The target is the molybdopterin synthase sulfur carrier subunit from Heyndrickxia.

Target sequence: MIKVMLFAQLREQVGEAEIKIDAFEGSVKDLLDYLLEKYSLLNIENLMIAVNEEFSPTDTVLQKGDVVALIPPVSGG

Starting nanobody binder, numbered sequentially along the chain: QVQLVESGGGLVQAGGSLRLSCAASGRINDDYIIGWFRQAPGKEREIVGAISWGLGVTYYADSVRGRVTISRDYAQNTVYLQMNSLKPEDTAVYYCAAAIILTYEQLHDTGAWDYWGQGTQVTVSS

Predicted starting complex, target first:
Amino acid sequence: MIKVMLFAQLREQVGEAEIKIDAFEGSVKDLLDYLLEKYSLLNIENLMIAVNEEFSPTDTVLQKGDVVALIPPVSGG
Amino acid sequence: QVQLVESGGGLVQAGGSLRLSCAASGRINDDYIIGWFRQAPGKEREIVGAISWGLGVTYYADSVRGRVTISRDYAQNTVYLQMNSLKPEDTAVYYCAAAIILTYEQLHDTGAWDYWGQGTQVTVSS
Repeated sequence: MIKVMLFAQLREQVGEAEIKIDAFEGSVKDLLDYLLEKYSLLNIENLMIAVNEEFSPTDTVLQKGDVVALIPPVSGG
Repeated sequence: QVQLVESGGGLVQAGGSLRLSCAASGRINDDYIIGWFRQAPGKEREIVGAISWGLGVTYYADSVRGRVTISRDYAQNTVYLQMNSLKPEDTAVYYCAAAIILTYEQLHDTGAWDYWGQGTQVTVSS
């Protein structure tokens, strides 16, 4: 199980502050692709990613129990 | 309009510990990332680590991972760099920096950082 924490416009687009995903396998990039399709998200470029409270690149491979934070730019425009 | 002042540098023996402070004056809001950089003689300035002021999310360079901890004191407007198990190769001038950083790659780009402190010398004797 992976927990995804959503901030700013991502939280508003999804309608929740967090999402739990059972049995996810893949990288942060794979996670972003999954979320884009499932929630029809817009303007998700320029995200800062954190995994387990550490800034991380998008090719980070996710493991069971990881907490992923998706942090969009604050000036969200 | 952010001013950063480092302190806590000095001479320490190999294997020892040191805590650096970066005191900010001016407005640091939740959007800022505060970073620690270092520059050894003859080398380029490199990131040591960083912390998000608002979220407390951290980053540590591989060369120091496991030996340093970055924390913040919201009330004192200060960021700390705790360094343990110090080695002679940690000898450098340590700089505090601040910016709104948008990508992971920008953490490593000194040109992406807007405000810099004057630096504090850390010398690790063998």

The structures and binding effects described here all come from computation, not measurement.

If the binder has glycine in place of Asp31 and alanine in place of Ser52, does binding remain the same? Yes, it is predicted to stay about level. Gly31 in CDR1 largely gives up contact with target Val74, while Ala52 in CDR2 still rests against target Phe55. Neither original side chain seems essential, and the starting design remains the running best.

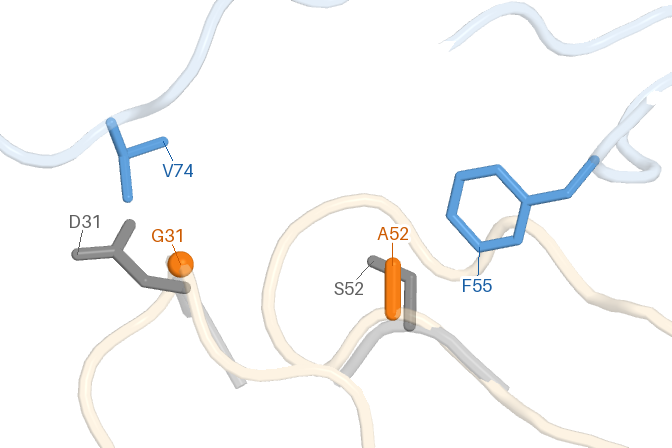
Gly31 and Ala52 with target Phe55 and Val74; in close-ups, old side chains are gray, new ones orange and target residues blue. Throughout, dashed lines are the polar contacts of just the one model drawn; the text follows the consensus of the predictions, so the two can differ.

Do phenylalanine in place of Ile101 and asparagine in place of Leu102, both in the binder's CDR3, weaken the interaction? No, the modelled interaction is essentially unaffected. Position 101 only grazes target Met48 before and after, and position 102 stays loosely beside target Asn46, Leu47, Met48 and Pro73. Neither change is kept.

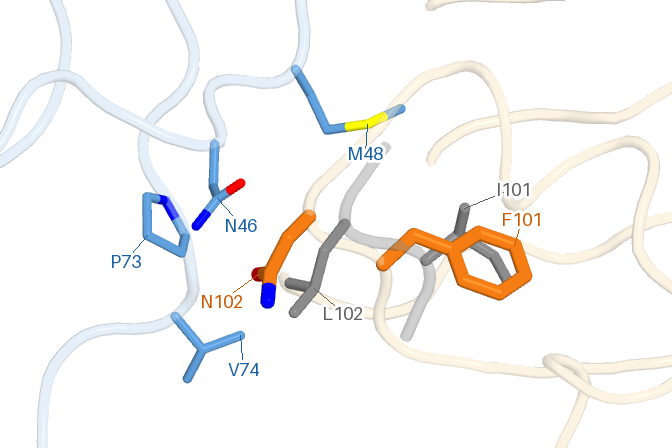
Phe101 and Asn102 with target Asn46, Met48, Pro73 and Val74.

Do glutamate in place of Tyr104 and arginine in place of Leu107 favour binding or disfavour it? They strongly disfavour it in the prediction, and the variant cannot be placed reliably. In the running best, the CDR3 ring of Tyr104 lies against target Phe55, Ser56 and Pro57, with Leu107 at the edge of Phe55. Charged side chains probably suit this largely nonpolar patch poorly.

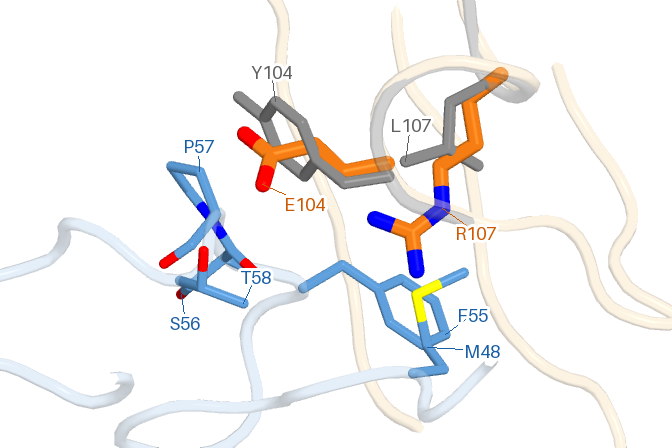
Glu104 and Arg107, laid onto the earlier design's pose, with target Phe55, Ser56 and Pro57.

Do leucine in place of Tyr59 and proline in place of Thr103 make this a better binder? No, a worse one is predicted, with no dependable binding arrangement. The changes remove a CDR2 ring that meets target Phe55 and put a rigid residue into CDR3, where Thr103 brushes target Met48. Either lost ring contact or a constrained loop could be responsible.

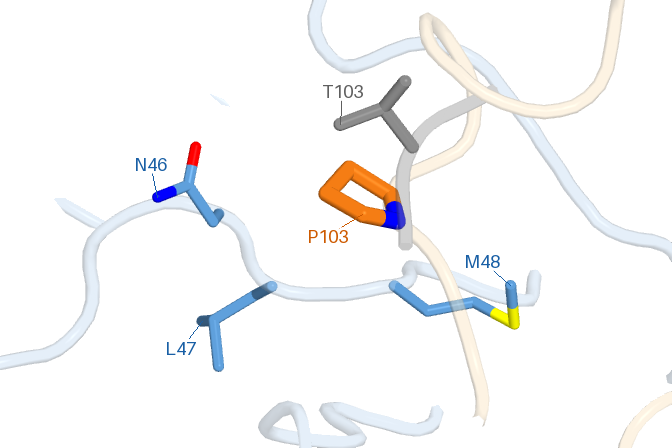
Pro103 with target Asn46, Leu47 and Met48.

Would you expect isoleucine in place of Leu55 and lysine in place of Leu102 to help the binder engage the target? No, computed engagement seems unaffected. Ile55 in CDR2 preserves the nonpolar contact with target Ile71, and Lys102 remains peripheral, which may be why its charge is tolerated. The starting design stays the running best.

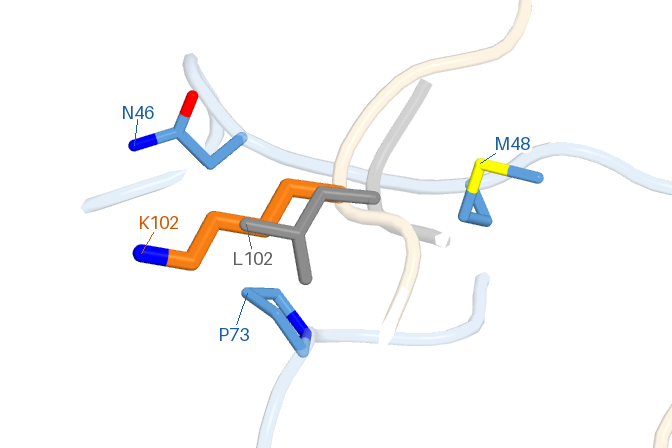
Lys102 with target Asn46, Met48 and Pro73.

If isoleucine in place of Val57 and phenylalanine in place of Ile101 are the only differences from the running best, does binding remain the same? No, it is predicted to increase greatly, and this variant becomes the running best. Ile57 in CDR2 covers the same target residues as valine: Ala50, Glu53, Glu54 and Phe55. Phe101 now settles against target Asn46, Leu47, Met48, Pro72 and Pro73, and binder Thr103 reaches Asn46, although binder Ser52 slips from Phe55. A broad ring suits methionine and proline surfaces, but Phe101 brought no gain alongside Asn102, so its effect may depend on the accompanying residues.

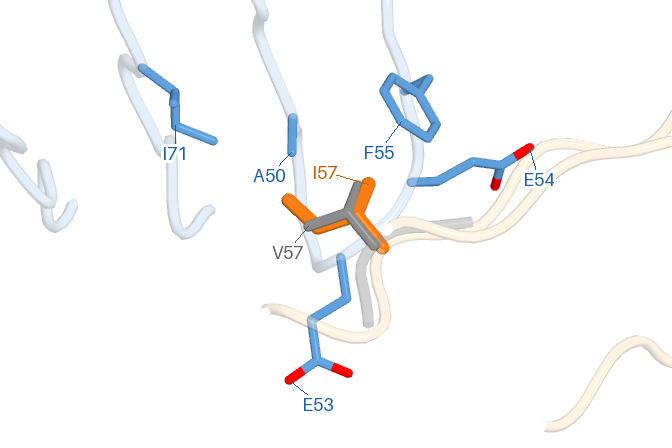
Ile57 with target Ala50, Glu53, Glu54, Phe55 and Ile71.

Do leucine in place of Gly56 and arginine in place of Tyr59 weaken the interaction? Yes, the predicted interaction weakens. Leu56 in CDR2, like glycine, scarcely meets target Glu53. Arg59 keeps contact with target Phe55, hydrogen bonds to its backbone and forms a salt bridge with target Glu54. These additions do not explain the decline; losing glycine's flexibility or tyrosine's ring may outweigh them.

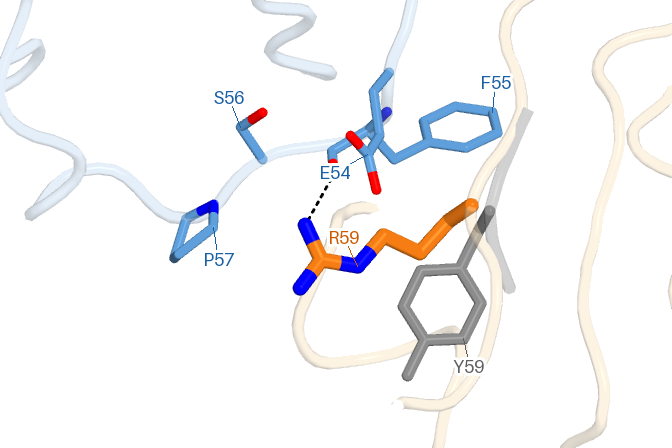
Arg59 with target Glu54, Phe55, Ser56 and Pro57.

Do isoleucine in place of Ser52 and valine in place of Ile57 favour binding or disfavour it? They are computed to disfavour it heavily. Ile52 reaches target Met48 and Val57 keeps the same neighbours, but binder Thr58 loses its backbone hydrogen bond to target Glu53, and Thr103 leaves target Asn46. Added bulk at position 52 may push CDR2 out of alignment.

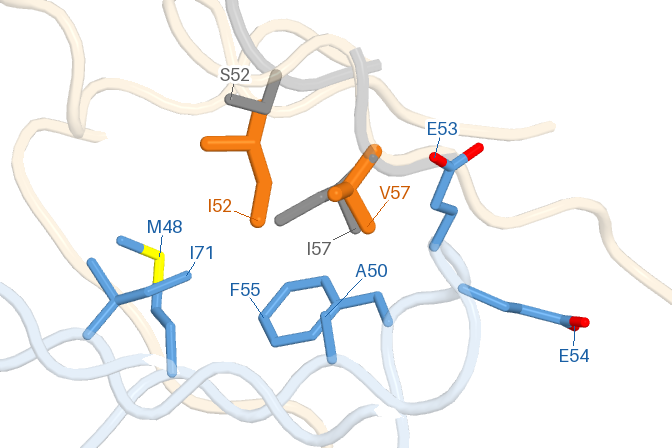
Ile52 and Val57 with target Met48, Ala50, Glu53 and Phe55.

Do valine in place of Phe101 and asparagine in place of Leu107 make this a better binder? No, the prediction is much worse and yields no trustworthy placement. Valine is probably too short to span the target surface from Met48 to Pro73, and polar asparagine replaces a leucine that lies against target Phe55 in the running best.

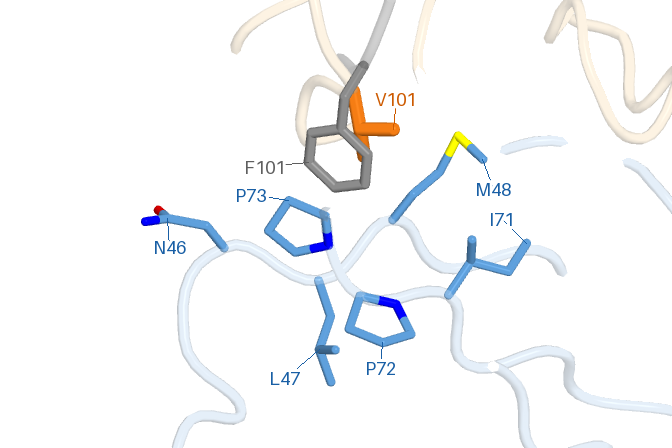
Val101 with target Met48, Pro72 and Pro73.

Would you expect phenylalanine in place of Ile57 and lysine in place of Thr58 to help the binder engage the target? No, modelled engagement is about the same, and neither change is kept. Phe57 trades target Glu54 for Ala69 and Ile71, so there appears to be room for a ring. Lys58 retains the hydrogen bonds to target Glu53 and Phe55, which use only backbone atoms.

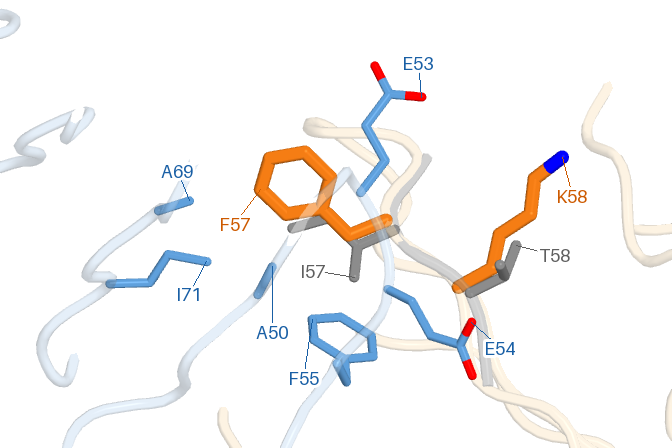
Phe57 and Lys58 with target Ala50, Glu53, Phe55, Ala69 and Ile71.

If the running best takes histidine in place of Thr58 and asparagine in place of Tyr104, does binding remain the same? No, predicted binding falls sharply. His58 keeps the backbone pairing and adds contacts with target Glu53 and Glu54. Asn104 hydrogen bonds to the backbone of target Ile49 and Ser56, but the ring's cover over Phe55 and Pro57 is gone, and binder Ile33 also leaves Phe55. The new polar bonds seem a poor exchange for buried surface.

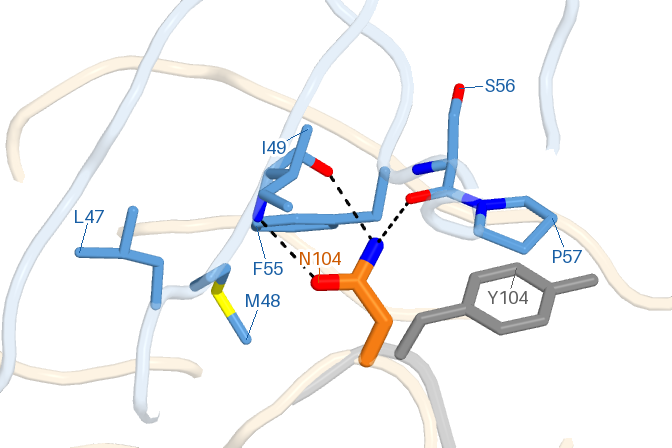
Asn104 with target Ile49, Phe55, Ser56 and Pro57.

Do threonine in place of Gly56 and isoleucine in place of Phe101 weaken the interaction? Yes, they weaken it in the model. Thr56 gains a hydrogen bond to target Glu53, though binder Ile57 loses touch with that residue. Ile101 holds only target Met48, and giving up the ring's wider reach plausibly contributes to the decline.

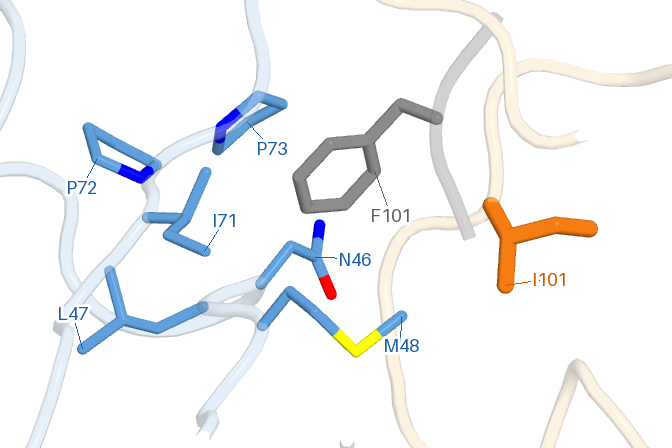
Ile101 with target Asn46, Leu47, Met48, Pro72 and Pro73.

Do valine in place of Ile33 and isoleucine in place of Thr103 favour binding or disfavour it? They are predicted to favour it, and this variant becomes the running best. Val33 in CDR1 keeps target Phe55 but releases Met48. Ile103 adds target Leu47 to its contact with Asn46, while binder Phe101 withdraws from both and Asp31 leaves target Val74. A nonpolar side chain may fit better beside Leu47, though neither change is tested alone.

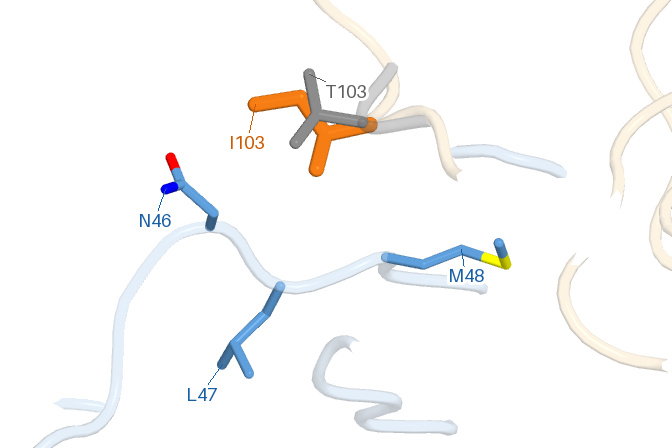
Ile103 with target Asn46, Leu47 and Met48.

Do tyrosine in place of Leu102 and asparagine in place of Tyr104 make this a better binder? No, a far worse one is expected. Tyr102 engages target Asn46 and Pro73 and pairs with the Leu47 backbone, while Asn104 again bonds to the target backbone but abandons Pro57. Binder Phe101 loses target Pro72 and Pro73, and Val33 loses Phe55. CDR3 appears to rearrange at the expense of its aromatic contacts.

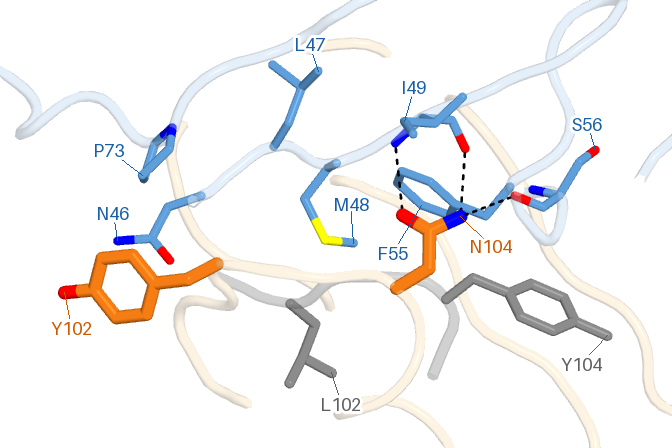
Tyr102 and Asn104 with target Asn46, Leu47, Ile49, Ser56 and Pro73.

Would you expect histidine in place of Gly56 and asparagine in place of Leu102 to help the binder engage the target? No, they should hinder predicted engagement severely. His56 hardly reaches target Glu53. Asn102 pairs with the target Met48 backbone and meets Pro73, but Phe101 comes off both target prolines and binder Leu55 loses target Phe7. Asn102 was tolerated earlier, so His56 or the altered surroundings may be the cause.

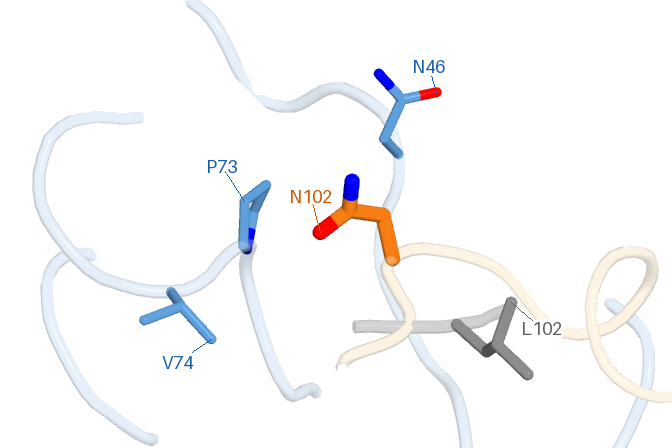
Asn102 with target Asn46, Pro73 and Val74.

If isoleucine in place of Phe101 and glycine in place of Leu107 are the only differences from the running best, does binding remain the same? No, computed binding drops steeply, and the variant's position is uncertain. The changes remove the ring lying on target Met48, Ile71, Pro72 and Pro73 and the leucine beside target Phe55, probably stripping nonpolar support from both patches.

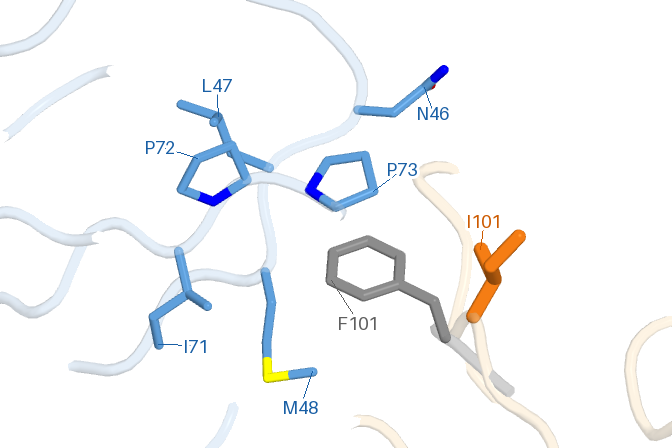
Ile101, laid onto the earlier design's pose, with target Met48, Ile71, Pro72 and Pro73.

Do leucine in place of Ile57 and aspartate in place of Glu105 weaken the interaction? Yes, it is modelled as weaker. Leu57 keeps target Ala50, Glu53 and Phe55 but misses Glu54. In CDR3, the shorter Asp105 loses glutamate's faint contact with target Pro57 and Thr58. These small shifts do not clearly explain the result.

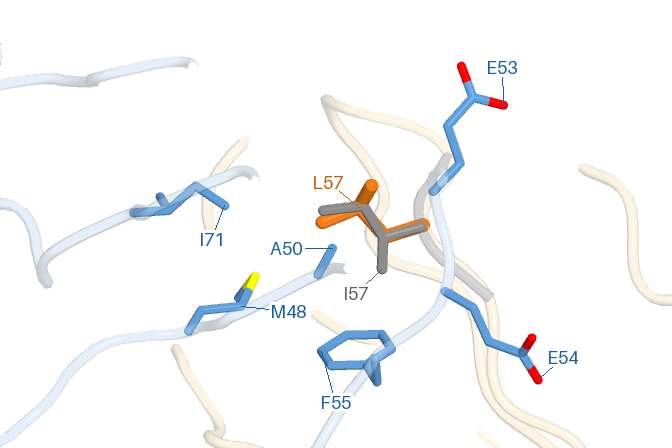
Leu57 with target Ala50, Glu53, Glu54 and Phe55.

Do glutamate in place of Asp31 and valine in place of Ile57 favour binding or disfavour it? Neither, the prediction suggests, so the running best stands. Glu31 only skims target Met48 and Val74, as aspartate does. Val57 loses target Glu53 but holds Ala50, Glu54 and Phe55. Its tolerance here makes Ile52 the likelier source of the earlier loss involving valine at this position.

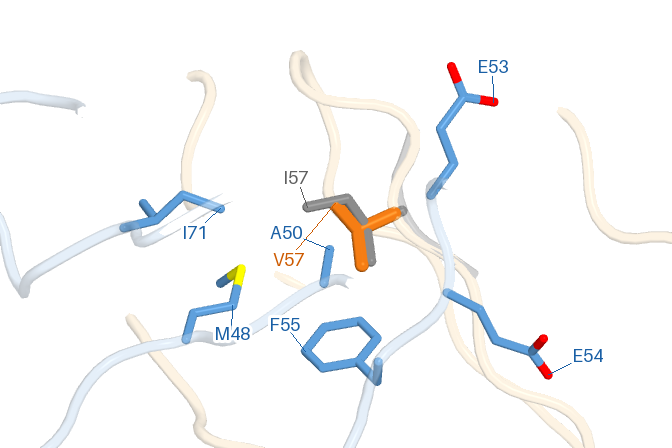
Val57 with target Ala50, Glu53, Glu54 and Phe55.

The best design overall carries Val33, Ile57, Phe101 and Ile103. It is predicted to bind far better than the start, with moderate confidence in its interface.

Final sequence: QVQLVESGGGLVQAGGSLRLSCAASGRINDDYVIGWFRQAPGKEREIVGAISWGLGITYYADSVRGRVTISRDYAQNTVYLQMNSLKPEDTAVYYCAAAIFLIYEQLHDTGAWDYWGQGTQVTVSS

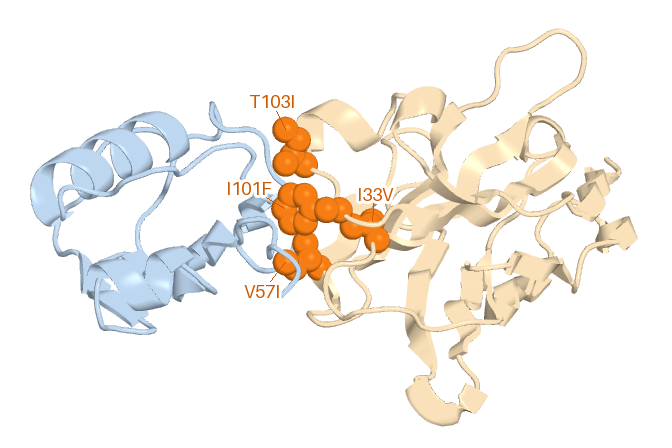
The final complex, with the target pale blue, the binder pale orange and side chains differing from the start as orange spheres.

On this target, the predictions favour surrounding Phe55 with nonpolar and aromatic side chains, here binder Val33, Ile57, Tyr59, Tyr104 and Leu107. They also favour a ring at binder position 101 over target Met48, Ile71, Pro72 and Pro73, with Ile103 beside target Leu47 and Leu55 against target Phe7 and Ile71. Position 57 accepts isoleucine, valine or phenylalanine in suitable company. The backbone of binder residue 58 pairs with target Glu53 and Phe55, and framework Arg65 forms a salt bridge with target Glu54.

The predictions argue against shrinking Phe101, replacing Tyr59, Tyr104, Leu107 or Gly56, adding bulk at position 52 and putting proline at 103, although every change is tested with a partner. Above all, they favour preserving broad nonpolar contact over trading it for extra hydrogen bonds.